Shaping a nanobody interface against a HIRAN domain protein

The starting design is a 123-residue nanobody that sits with all three of its binding loops, CDR1 to CDR3, against a HIRAN domain-containing protein from Cytophagales. The structures and binding outcomes described here are computed predictions, with no measurements behind them.

Target sequence, possibly one domain of the protein: MPKTSDSLILLECLVAGTTHRPGLREFEPQLKAGQRLALQREADSAYDDWAVKVLTEGAEPFWLGYLPEGHNETVARMLDAGFPLTGRLTHKAWEDEWLHLEIEVLMPR

Starting nanobody: DVQLVESGGGLVQPGGSLRLSCAASGRFFSDFAMGWFRQAPGKEREFIGAISGSGKKVYYALSEYGRFTISRDNSKNTLYLQMNSLRPEDTAVYYCAADYGIYDLANGEYIYWGQGTLVTVSS

Residues are numbered sequentially along each chain, not by an antibody scheme. CDR1 lies along the target's E12 to L14 strand and reaches its P68 and H71. CDR2 makes polar contacts with target Y47, E69 and E73. CDR3 stretches from target Y47 and Y66, past G17 and H20, to W98. Each mutant is compared with its parent, the best design so far.

The first mutant is Y103→L, in CDR3. The tyrosine rests against target Y47, D48, Y66 and E69 and hydrogen-bonds to the backbone of L67. Once leucine is in place, the binder is predicted to bind about as before, so the parent stays. Leucine keeps only the Y47 and D48 contacts, which suggests that the hydrogen bond adds little.

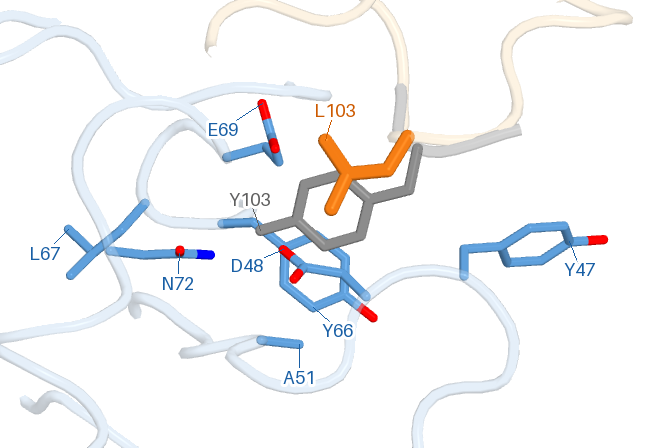
Y103→L, with the old side chain gray, the new one orange and target residues, including Y47, D48 and Y66, blue. Throughout, dashed lines are the polar contacts of just the one model drawn; the text counts only contacts that most of the models share.

F28→H/Y103→L pairs that change with one in CDR1, where F28 touches target C13, L14 and E102. What the pair does is reduce predicted binding. No reliable pose emerges, but since Y103→L alone is neutral, the smaller, more polar histidine is the likely cause.

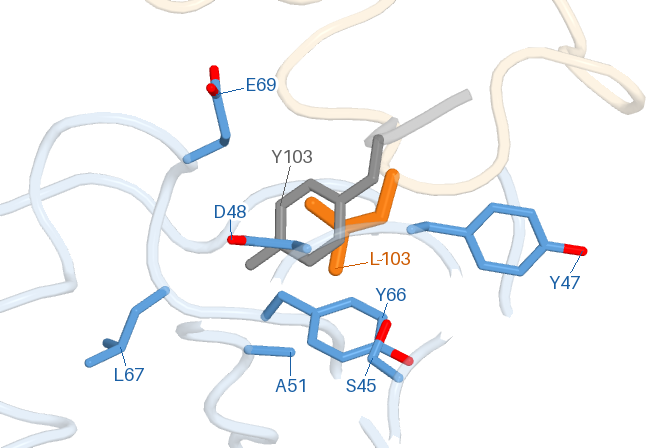
The Y103→L change near target Y47, D48, Y66 and E69.

D31→L/Y100→K alters CDR1 and CDR3. D31 hydrogen-bonds to target H71 and the L14 backbone and touches P68, while Y100 leans on target W98 and bonds backbone to backbone with G17. In this model, the pair appears to leave the binder far worse at binding. Its placement is uncertain; lost aspartate hydrogen bonds or a charge beside W98 could be responsible.

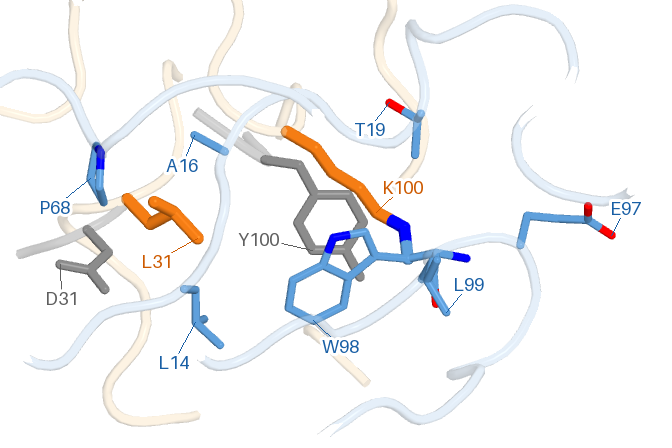
D31→L/Y100→K near target L14, A16, P68 and W98.

Y103→F removes just the hydroxyl from the tyrosine that bonds to the target's L67 backbone. Relative to the parent, it makes the modelled interaction neither stronger nor weaker. The ring now touches only target Y66, while binder F32 gains contact with target W98 and binder Y100 with target T19, perhaps in compensation.

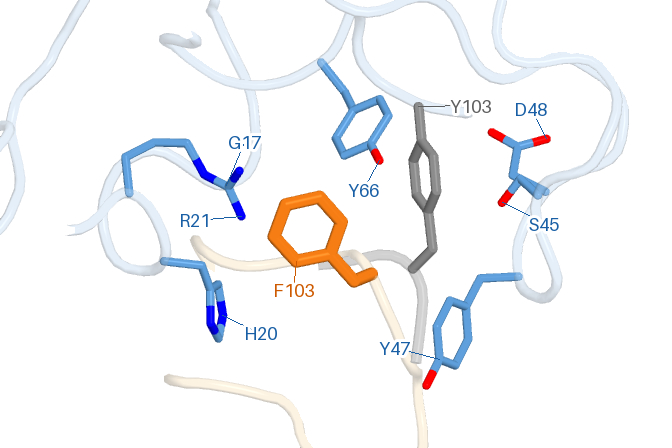
Y103→F near target H20, Y47, D48 and Y66.

D104→F replaces a CDR3 aspartate lying against target Y47. Against the target, this form is predicted to perform far worse than the parent. There is no dependable pose to explain why, though the site may not accommodate a bulky nonpolar ring.

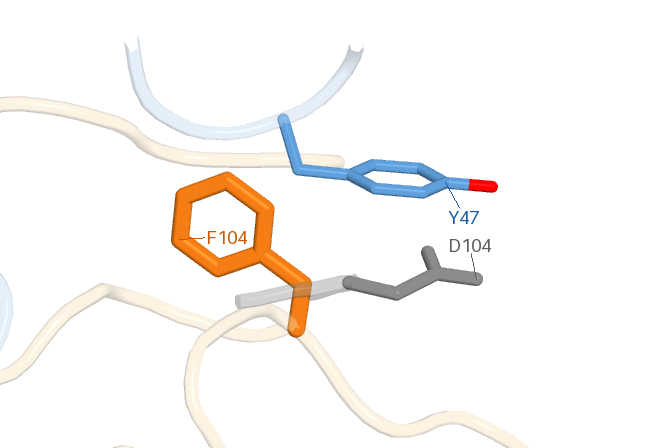
D104→F beside target Y47.

S52→R/Y103→T enlarges a CDR2 serine that grazes target E69 and shrinks the tyrosine lying against target Y47 and Y66. With both changes made, the binder is expected to hold the target more loosely. The pose is unresolved, and crowding by arginine cannot be separated from lost packing at 103.

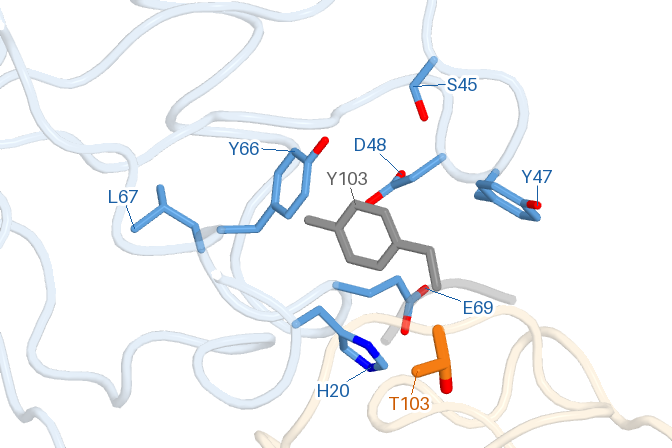
The Y103→T change near target Y47, D48, Y66 and E69.

Y103→G/I111→L removes that tyrosine's side chain altogether and reshapes a CDR3 isoleucine touching target W98. What this does is sharply reduce predicted binding. No clear pose results. Glycine may give up packing that leucine and phenylalanine partly preserve, but the change at 111 could also contribute.

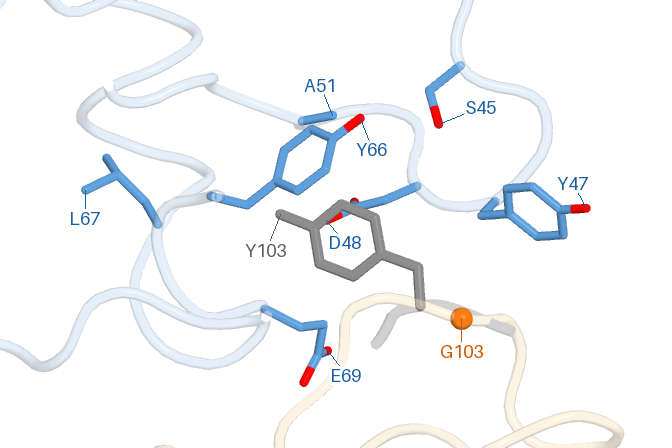
The Y103→G change near target Y47, D48, Y66 and L67.

G101→R puts a long, charged side chain where CDR3 brushes target A16 and G17. In this model, it appears to leave the binder much worse at binding. The complex is poorly defined; plausibly the loop needs glycine's small size or backbone freedom here.

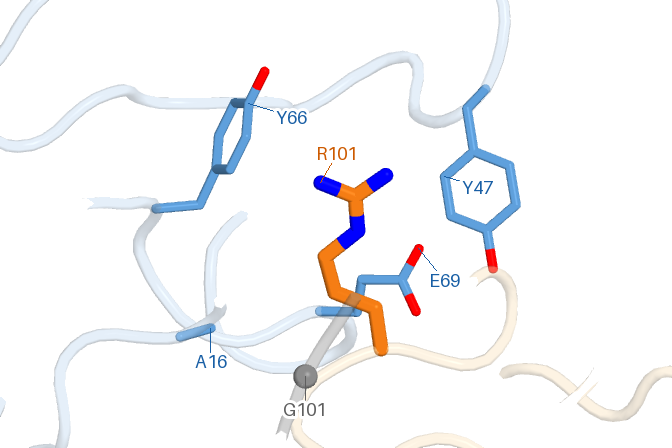
G101→R with target A16, Y47, Y66 and E69.

F32→I/K57→W changes a CDR1 ring resting on target L14 and a CDR2 lysine that hydrogen-bonds to the target's Y47 backbone. Relative to the parent, the pair makes the computed interaction far weaker. Without a trustworthy pose, disruption of either contact remains a possible cause.

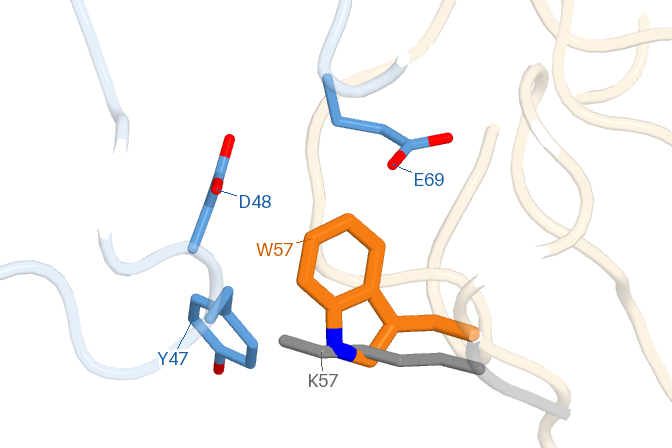
The K57→W change near target Y47, D48 and E69.

K57→I changes that lysine alone. This form is predicted to perform worse against the target than the parent. Its contacts are uncertain, but an isoleucine side chain cannot donate a hydrogen bond, so losing the link to target Y47 is a reasonable explanation.

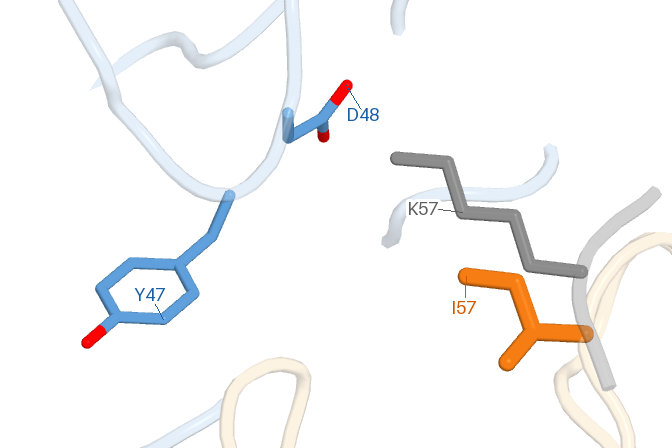
K57→I near target Y47 and D48.

F28→W enlarges the CDR1 ring lying on target C13, L14 and E102. Once tryptophan is in place, the binder is predicted to bind more tightly, and this mutant becomes the parent. W28 keeps those contacts and also reaches target E12. A broad ring probably covers these strands better, consistent with the poor showing of the histidine mutant.

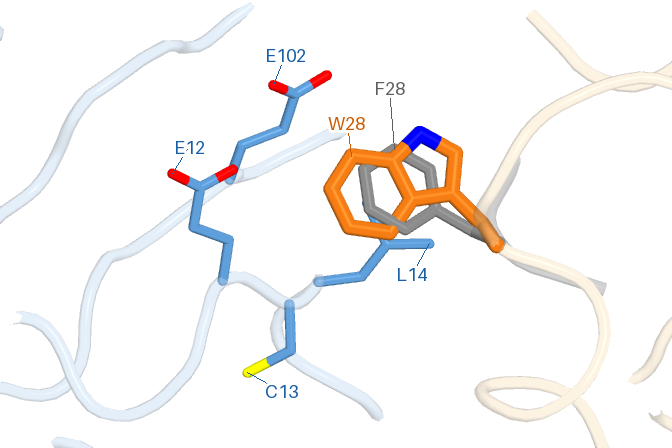
F28→W with target E12, C13, L14 and E102.

I102→G/Y103→L trims neighbouring CDR3 residues. In the current parent, binder I102 touches target Y66, and Y103 touches target P68 and E69. What the pair does is boost predicted binding, and both changes are carried forward. G102 only skims target A16, G17 and H20, while L103 settles against target D48, A51, Y66 and E69, and binder E109 gains contact with target T19. Since Y103→L was neutral in the starting design, glycine may give the loop room to seat the leucine, although it is not tested alone.

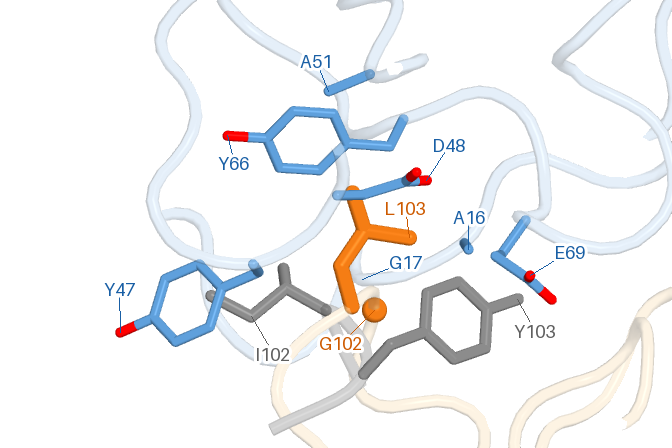
I102→G/Y103→L near target A16, G17, D48, A51, Y66 and E69.

S30→N/S52→R replaces two serines. In this parent, S30 in CDR1 hydrogen-bonds to target H71, and S52 both touches and hydrogen-bonds to target E69. In this model, the pair appears to leave the binder far worse at binding. N30 finds no lasting contact. R52 still touches E69 but bonds instead to the target's Y47 backbone, and binder K57 loses its own bond there. The disturbed polar network probably outweighs any attraction between arginine and glutamate.

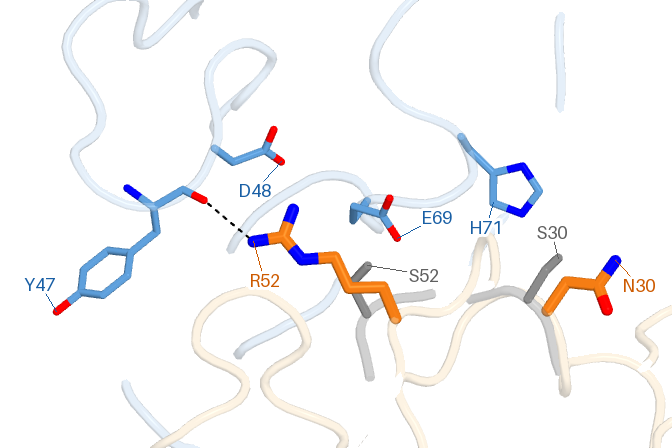
S30→N/S52→R near target Y47, D48, E69 and H71.

S30→L/E109→T changes the serine bonded to target H71 and the CDR3 glutamate touching target T19. Relative to the parent, the predicted interaction is neither stronger nor weaker, and neither change is kept. L30 lies against target G70 and H71. T109 hydrogen-bonds to target T19 and H20 and touches T19 and W98, while binder L103 loses contact with target E69. Gains and losses may cancel.

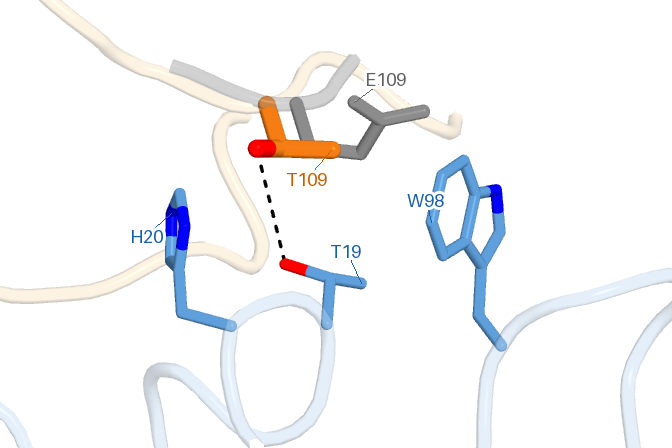
The E109→T change with target T19, H20 and W98.

G101→E replaces the glycine whose backbone now hydrogen-bonds to target H20. Against the target, this form is expected to perform worse than the parent. Glutamate touches H20 without that bond, binder S52 and L103 lose their packing against target E69, and binder E109 leaves target T19. As arginine also fared badly here, size or backbone shape seems to matter more than the sign of the charge.

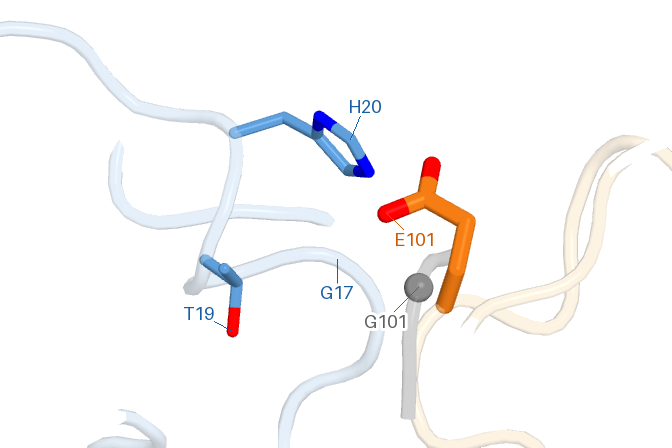
G101→E near target G17, T19 and H20.

R27→N/S54→Y alters a CDR1 arginine that forms a salt bridge with target E12 and a CDR2 serine that bonds to target E69 through both backbone and side chain. With both changes made, the binder is predicted to bind far more loosely. No convincing pose is available; each change removes a side-chain partner of a target glutamate, and either could matter.

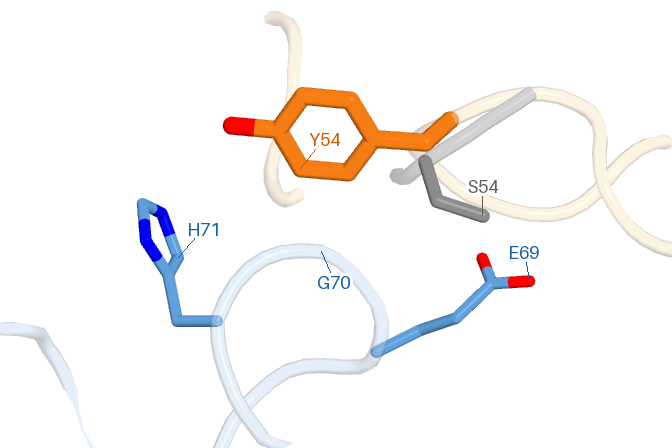
The S54→Y change near target E69, G70 and H71.

Y100→L replaces the CDR3 tyrosine that rests on target W98 and shares a backbone hydrogen bond with G17. What it does is improve predicted binding, making this mutant the parent. Leucine keeps both interactions and adds packing against target L14, V15 and A16. Its compact, branched shape apparently fits this nonpolar patch better than a flat ring.

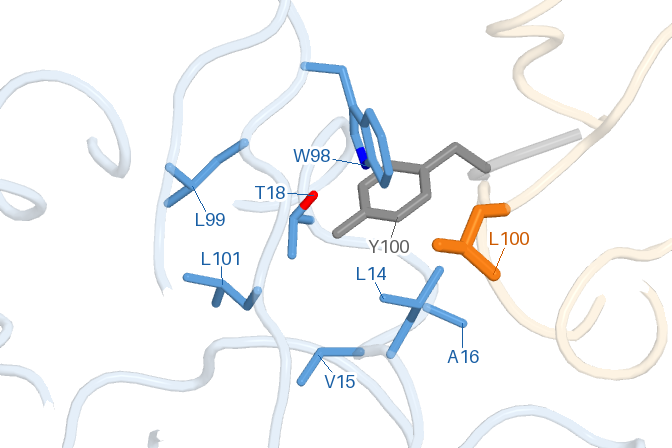
Y100→L with target L14, V15, A16 and W98.

L100→M/L103→F changes that leucine and the one lying against target D48, A51, Y66 and E69. In this model, the pair appears to leave the binder worse at binding, so the parent stays. M100 keeps target G17 and W98 but loses L14, V15 and A16, while F103 trades target A51 for Y47. Binder F32 gains target W98, but binder D31 and S52 lose packing against target C13 and E69, respectively. A poorer fit at 100 is plausible, though neither change is isolated in this parent.

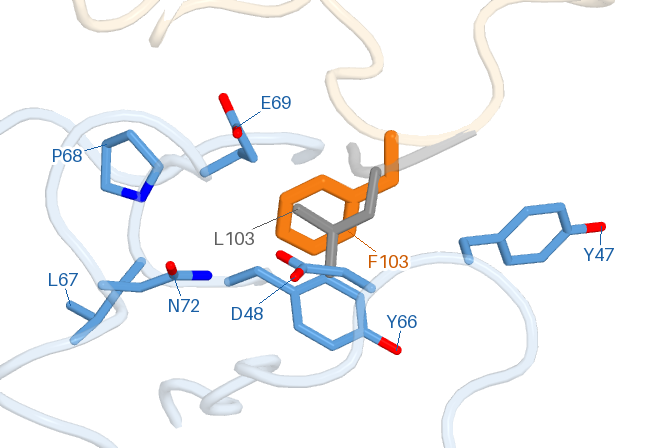
The L103→F change near target Y47, D48, Y66 and E69.

The best design in the series carries F28→W/Y100→L/I102→G/Y103→L. It has a confidently modelled interface and is predicted to bind far better than the starting design.

Final nanobody: DVQLVESGGGLVQPGGSLRLSCAASGRWFSDFAMGWFRQAPGKEREFIGAISGSGKKVYYALSEYGRFTISRDNSKNTLYLQMNSLRPEDTAVYYCAADLGGLDLANGEYIYWGQGTLVTVSS

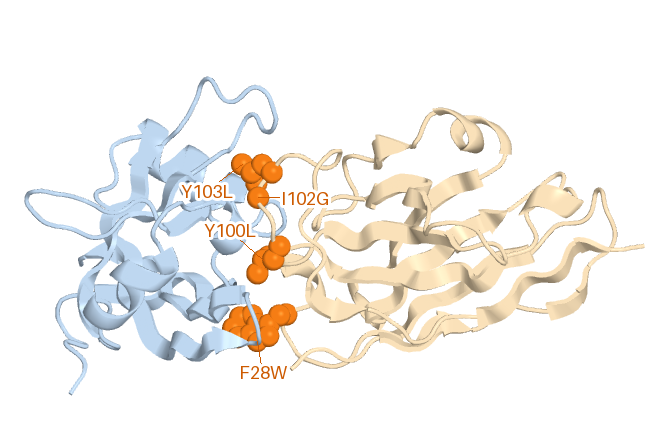
The final complex, with the target pale blue, the binder pale orange and side chains that differ from the start as orange spheres.

Against this target, the predictions favor well-fitted nonpolar side chains at a few binder positions: a broad aromatic at 28 over target C13 and L14, and leucine at 100 between target L14 and W98. At 103, beside target D48 and Y66, tyrosine, phenylalanine and leucine serve about equally in the starting design, and leucine is favored in combination with glycine at 102. Position 101 does best as glycine.

Around these, the predictions favor keeping the binder's polar contacts: R27 with target E12, D31 with target H71 and the L14 backbone, serines 52 and 54 with target E69, and K57 with the target's Y47 backbone. Of these, only K57 is tested alone, so the others are less certain. The changes to avoid are long charged side chains at 101, phenylalanine in place of D104, nonpolar replacements for K57 and, probably, histidine at 28 or bulky residues where CDR2 meets target E69.